Substitutions in a minibinder against the G39P helicase inhibitor domain

The target was the replicative helicase inhibitor G39P N-terminal domain-containing protein: MTHKEMSEIFAVMLLAYPNAEVFKGGIAKLGPTINLWVTCLPEIDFWTGQQAVVKLVRECKFPPTIAEFKEKAEKVQAEVRARIDQAWNYLKLDMDFGKTPEEAVARLSEGTDIRRVIETMGGPSRLIATGERTFGDGTVKTYEYYNYDGFKSAYETIIRQTSALNSGPRKAVGPGMKQIGGKT

Our starting point was this 67-residue minibinder: MSLEELVELGKARFRRQFGPDASISIRKEGDLYRVTIYDKDGNELVVEYDENSPSFQLFLAIIRNRQ

Structure prediction before any mutation:
Amino acid sequence: MTHKEMSEIFAVMLLAYPNAEVFKGGIAKLGPTINLWVTCLPEIDFWTGQQAVVKLVRECKFPPTIAEFKEKAEKVQAEVRARIDQAWNYLKLDMDFGKTPEEAVARLSEGTDIRRVIETMGGPSRLIATGERTFGDGTVKTYEYYNYDGFKSAYETIIRQTSALNSGPRKAVGPGMKQIGGKT
Amino acid sequence: MSLEELVELGKARFRRQFGPDASISIRKEGDLYRVTIYDKDGNELVVEYDENSPSFQLFLAIIRNRQ
């Protein structure tokens, strides 16, 4: 993330942890600290950092170290991956068992982001993509495959538009994931 | 709560936490909120929040709910 983006996160921490030693040097000392965190955390995007600081402020009495912030941010990244993969597994399982893309999407709960994800992809049919394979004799054959990469990319876009990560997909007629974190 | 009320609440909380010369201002500039934090020595931290930013929502929640 950029210095400007990290400054937004630090403004929250300044207010949340007013007695912290790291803030006692005043604003003049804060700039170098922000630059250090930007340098140390190139793999953490702004949205992930925002989710991490929200969790830390609500869960922790003390301001995080760089390592503690990184650990929380990595948990957010793991939760994003798990949410995408869970939704994908529901869709893939249905399609493996003969459901059309349209039928598989219809079985997911209305309370999920999946409808928006599918709309971003261009409709349920985009869950299946077409590829080509060239054989040793020069023959070119087309094949269909599950478009996980397209689904993941669209889901990551939709997730970045939310203020919270704590709800998951569930099937409309079966057991679903328990919603977590409805306290934010 | 109006922006003006939120700013006054933020000033009172900021002075309580950081001393009488510390302050805060919040100004809406289009789709952005410009937050300026003043320390006791007159240094400024300026941040610009998107109105839908989770960090801004948390910032506002701390101002409203911290005692």

The site was mostly helical, with a nonpolar stretch formed by target A11, V12, L14, L15 and A16. The binder's second helix covered part of it and reached target Q50, V54 and V57. Its first helix met target L15 and P18, while two strands gathered around target I27.

Every structure and binding outcome here was computed, not measured. Each variant was made from the best design so far, which I will call the parent sequence.

We begin with P54E, which was predicted to bind less strongly than the parent sequence. Proline, at the start of the binder's second helix, had rested against target Q50. With glutamate, the binder could not be placed reliably. Proline often suits the first turn of a helix, so its rigidity may have mattered.

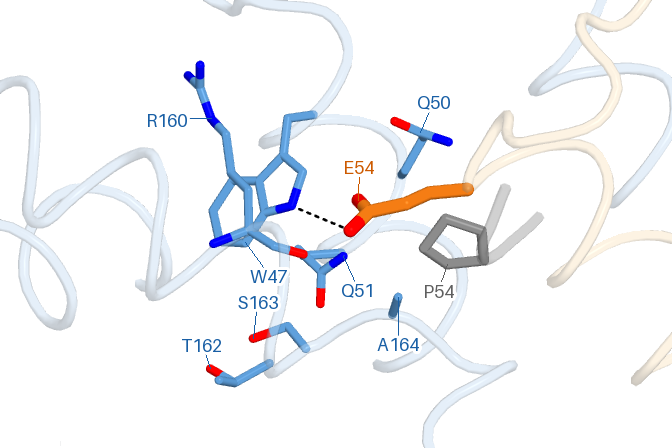
Binder P54E near target Q50, Q51 and S163, with the old side chain gray, the new one orange and target residues blue. Throughout, dashed lines are the polar contacts of just the one model drawn; the text goes by what most predictions agree on, which may be fewer bonds.

For L45I, the computed verdict was weaker binding. Leucine on the binder's third strand had touched target I27, and its isomer gave no dependable arrangement of the complex. Isoleucine is similarly greasy but branches nearer the backbone, which suggested that shape mattered here.

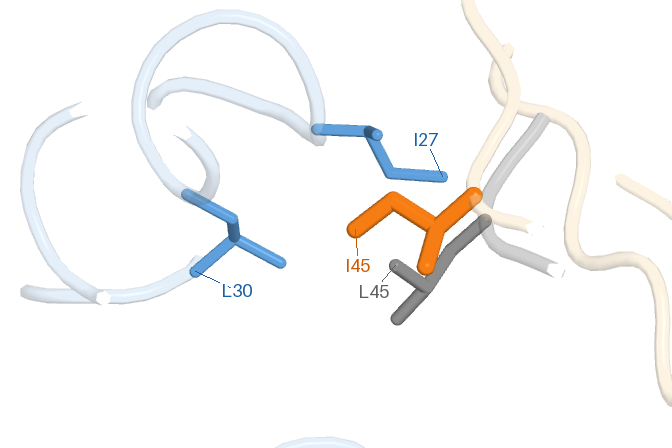
Binder L45I beside target I27 and L30.

With I62L, predicted affinity improved. Both side chains lay against target L15 and A16 from the second helix, but elsewhere binder R13 gained a hydrogen bond to the backbone of target L15. Moving the branch outward may have let the binder settle more comfortably on this patch. This variant became the parent sequence.

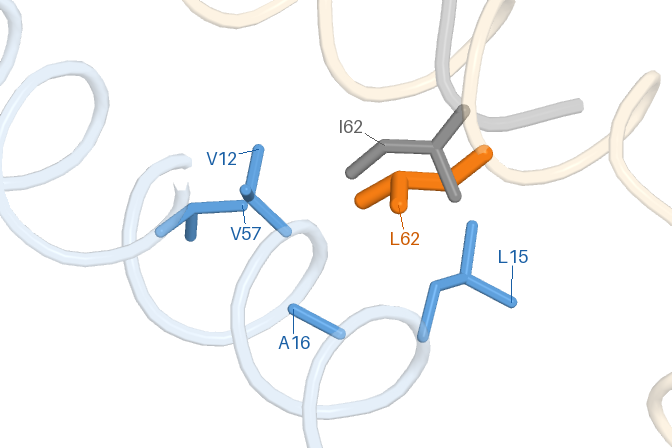
Binder I62L among target V12, L15, A16 and V57.

The modelled interface of S55G was likely worse than that of the parent sequence. Serine, early in the second helix, had hydrogen-bonded to target Q50, whereas glycine only grazed target V12, Q50 and V54. Removing the side chain probably left this spot underfilled, and glycine also tends to loosen helices.

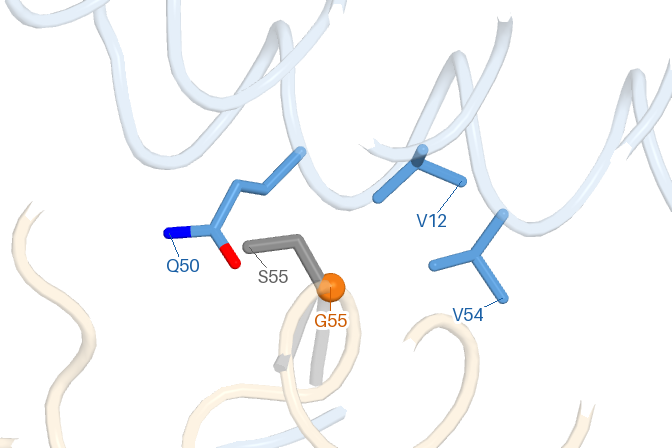
Binder S55G facing target V12, Q50 and V54.

Once P54E/F59L was introduced, binding was expected to decrease. In the second helix, position 54 traded packing against target Q50 and S163 for a hydrogen bond to target Q51. Binder F59 had spanned target A11, V12 and L15, but the smaller leucine reached only L15. That lost coverage may have hurt, although P54E had already been unfavorable alone.

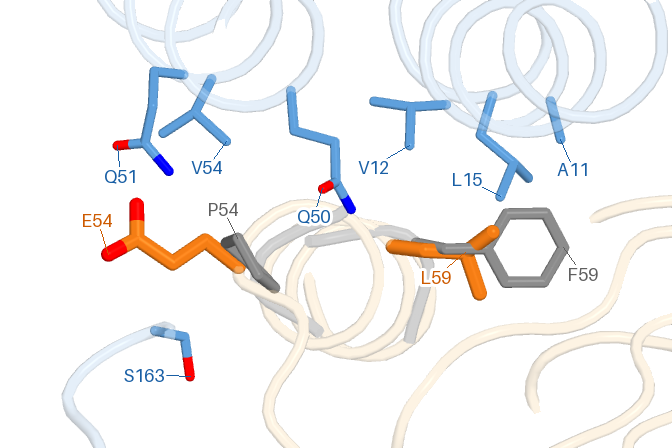
Binder P54E/F59L with target A11, V12, L15, Q50 and Q51.

The I37R variant was predicted to bind far less strongly than the parent sequence. Isoleucine on the second strand had leaned on target I27, and arginine left the binder's placement uncertain. A long, charged side chain was presumably hard to accommodate in such nonpolar surroundings.

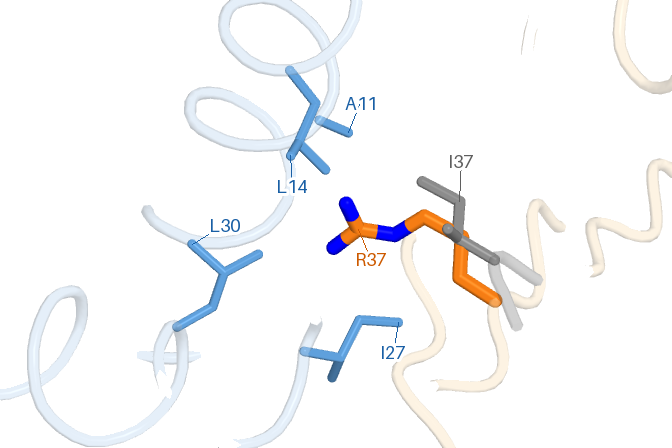
Binder I37R, laid onto the earlier design's pose, near target A11, L14 and I27.

The computed verdict on L45Y was much weaker binding. Where the third strand's leucine had met target I27, tyrosine yielded no trustworthy complex. Together with the isoleucine result, this pointed to a closely fitted space that suited neither an early branch nor a large ring.

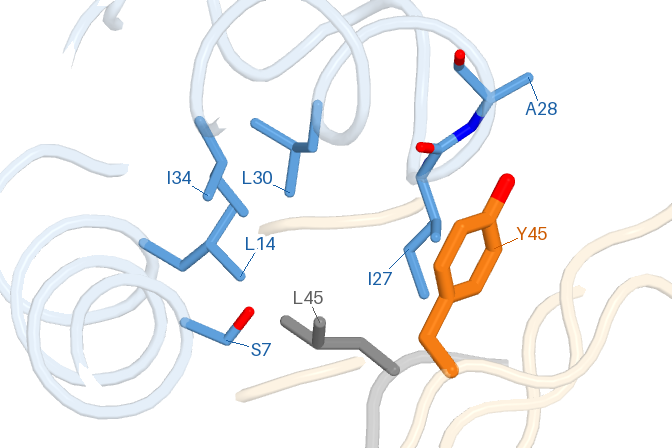
Binder L45Y, overlaid on the earlier design's pose, near target L14, I27 and L30.

Predicted affinity fell sharply with L45Q/I63Y. Binder L45 had contacted target I27, and binder I63, in the second helix, had contacted target L15. No reliable structure emerged to show the new contacts. Either glutamine's polarity or tyrosine's bulk could have disturbed the nonpolar packing, and their effects could not be separated.

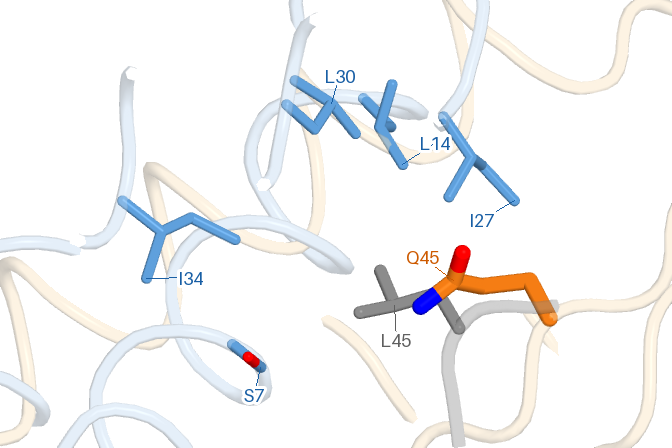
Binder L45Q, placed on the earlier design's pose, with target L14, I27 and L30.

For Y38M, the modelled interface was about as good as that of the parent sequence. Both side chains on the second strand merely brushed target I27, suggesting a peripheral position. Binder F14 and I37 picked up contacts with target L14 without evident benefit, and the substitution was not kept.

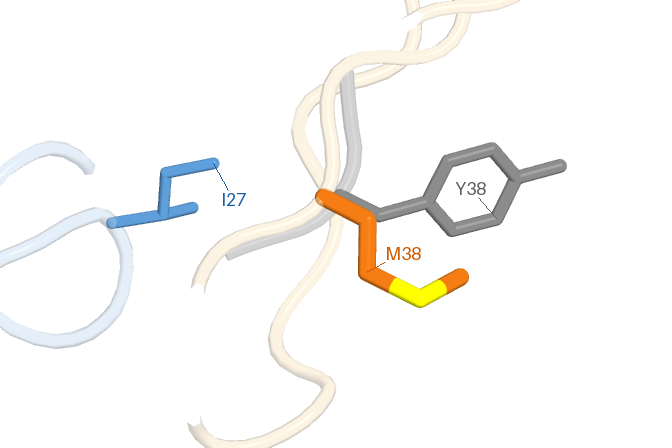
Binder Y38M beside target I27.

With F14W/L45E, binding was expected to drop steeply. Binder F14, in the first helix, had lain against target L15, and binder L45 against target I27. The variant could not be positioned with confidence. Burying a charge at position 45 was a plausible cause, but the larger tryptophan might also have contributed.

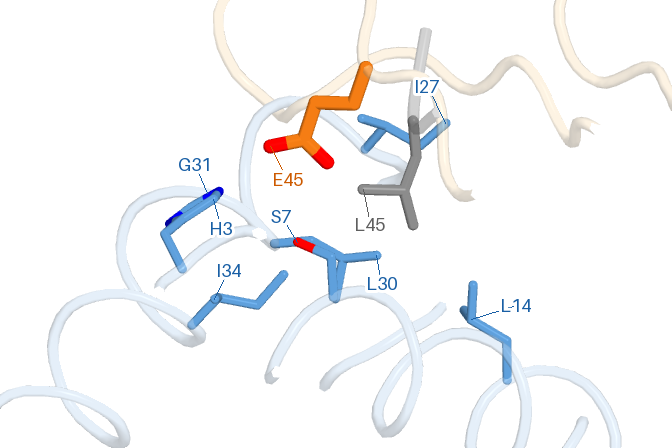
Binder L45E, superimposed on the earlier design's pose, near target L14, I27 and L30.

The E44K variant was predicted to bind about as strongly as the parent sequence. This third-strand position hardly reached target I27 with either charge, which probably explained its tolerance. Binder I63 lost its contact with target L15 at no apparent cost. The parent sequence stayed as it was.

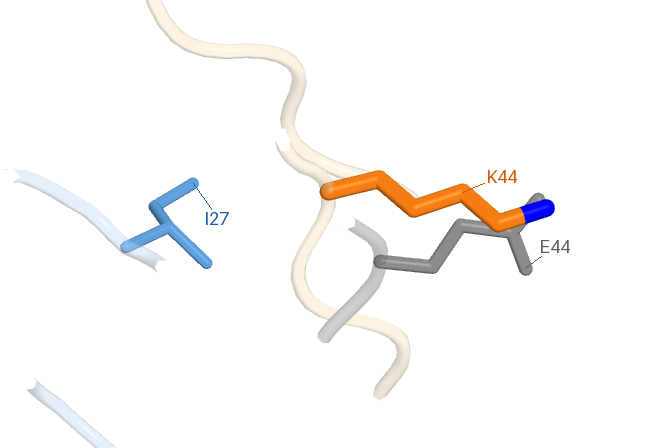
Binder E44K next to target I27.

For Y49K, the computed verdict was far weaker binding. Tyrosine on the third strand had packed against target E8 and hydrogen-bonded to its backbone. Lysine might seem a natural partner for glutamate, yet it gave no convincing complex. A flexible, charged chain apparently could not replace the ring and its hydroxyl.

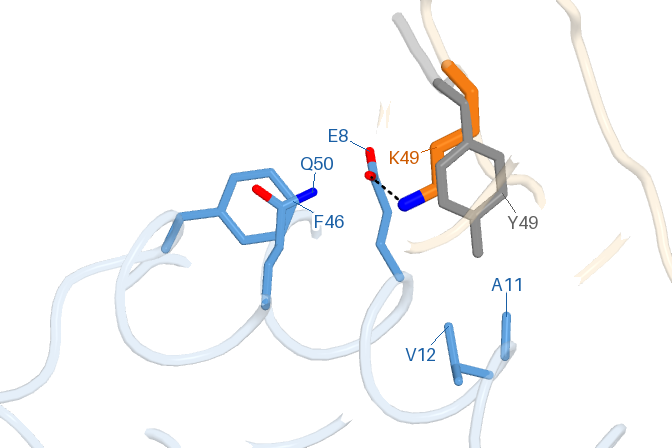
Binder Y49K among target E8, A11, V12 and F46.

With F18Y, predicted affinity rose above that of the parent sequence. Phenylalanine in the first helix had touched target L14. Tyrosine preserved that contact, also met target P18, and hydrogen-bonded to the L14 backbone. The gain plausibly came from adding a polar anchor while keeping the aromatic packing. F18Y was carried forward alongside I62L.

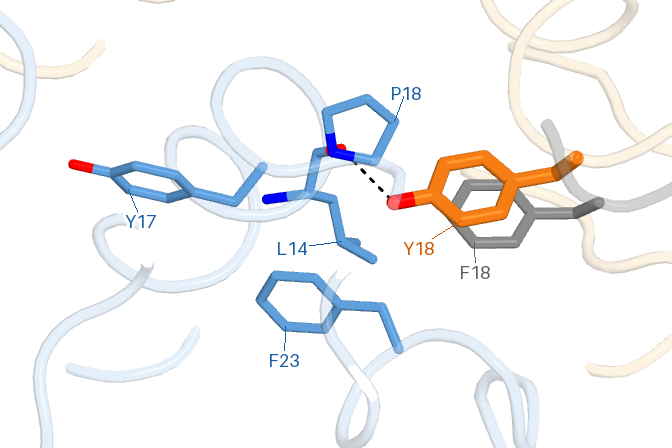
Binder F18Y with target L14, Y17, P18 and F23.

The modelled interface of S55L/A61D was likely better than that of the parent sequence. Both substitutions lay in the second helix. Position 55 gave up its hydrogen bond to target Q50, and leucine instead nestled among target E8, I9, V12, F46 and Q50. Binder A61 had made no consistent contact, and aspartate only skimmed target R58.

Elsewhere, binder L45 reached target A11 and binder L62 reached target V57, while the salt bridge from binder E48 to target K4 disappeared. Filling a largely nonpolar hollow at position 55 seemed the likeliest explanation, and it fitted the glycine result, but neither substitution was tested alone. Both entered the parent sequence.

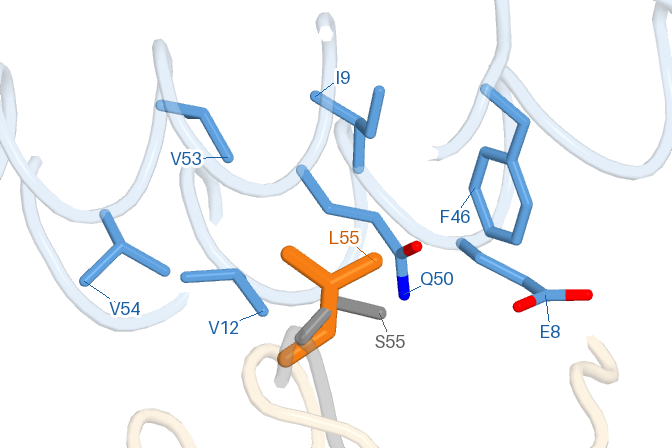
Binder S55L among target E8, I9, V12, F46 and Q50.

Once N43A/Q67I was introduced, binding was expected to stay about level. Alanine on the third strand kept asparagine's contact with target I27 and added target A28. At the binder's tail, isoleucine met target L15, where glutamine had lacked a regular partner. However, binder Y18 lost its hydrogen bond to target L14, and binder P54 and I63 lost touch with target S163 and L15, respectively. Gains and losses may have cancelled, and the pair was not adopted.

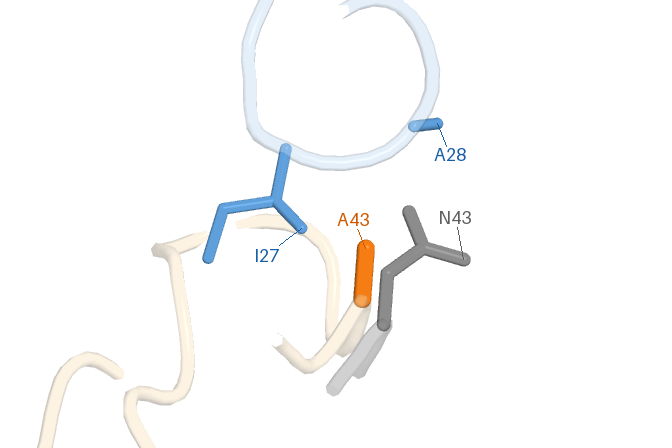
Binder N43A beside target I27 and A28.

The D39E/L62R variant was predicted to bind less strongly than the parent sequence. On the second strand, glutamate kept aspartate's packing against target I27 and the hydrogen bond to its backbone, and added target G26. Arginine, like leucine, touched target L15, A16 and V57. These contacts did not explain the decline, though bringing a charge onto that nonpolar patch may have been costly.

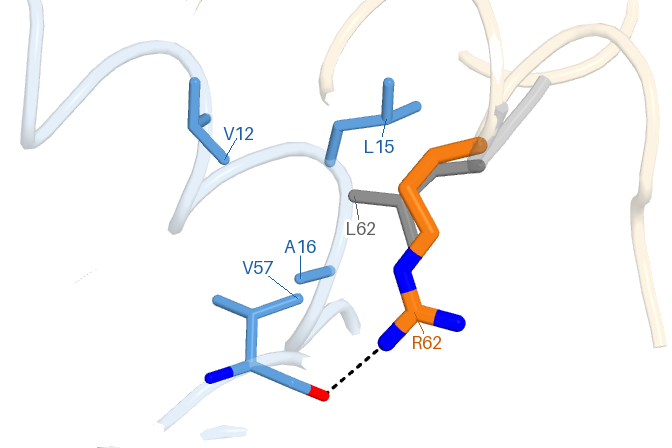
Binder L62R facing target V12, L15, A16 and V57.

For Q67I alone, the computed verdict was essentially unchanged binding. The terminal glutamine had had no lasting contact, and isoleucine now lay against target R58 rather than L15. That shifting partner suggested a mobile tail with little to contribute, and the substitution was left out.

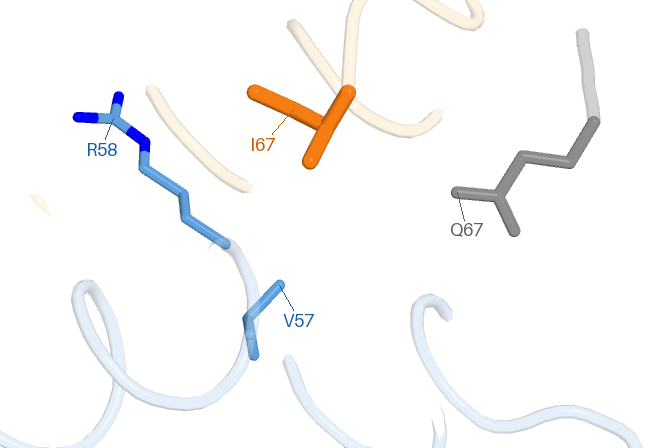
Binder Q67I near target V57 and R58, with the old binder laid onto the new pose.

The best design overall therefore carried F18Y/S55L/A61D/I62L. Its interface was modelled with confidence, and it was predicted to bind far better than the starting design.

Its sequence was: MSLEELVELGKARFRRQYGPDASISIRKEGDLYRVTIYDKDGNELVVEYDENSPLFQLFLDLIRNRQ

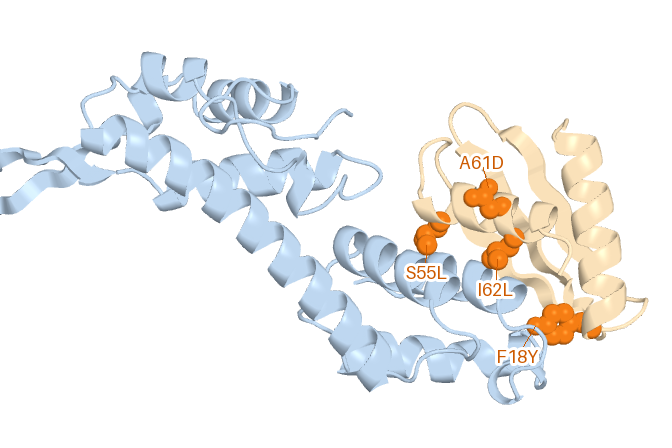
The whole final complex, with the target pale blue, the binder pale orange and the side chains of F18Y/S55L/A61D/I62L as orange spheres.

So what did this target want from a binder? The predictions favored a well-fitted nonpolar face on the second helix, with binder L55, L58, F59, L62 and I63 covering the surface around target V12 and L15. Leucine was preferred to isoleucine at position 62 and, when accompanied by D61, to serine at position 55. On the strands, they favored keeping binder I37 and L45 against target A11 and I27. They also favored tyrosines at binder positions 18 and 49, which combined ring packing with hydrogen bonds to the target backbone at L14 and E8.

The changes to avoid, by these predictions, were arginine at binder position 37, lysine at 49, glutamate in place of P54 and glycine at 55. Every variant that replaced binder L45 also fared worse, even with isoleucine, while the substitutions tried at peripheral positions 38, 44 and 67 made little difference. Overall, the predictions favored uncharged side chains shaped to the nonpolar center, with hydrogen bonds to the target's backbone around it.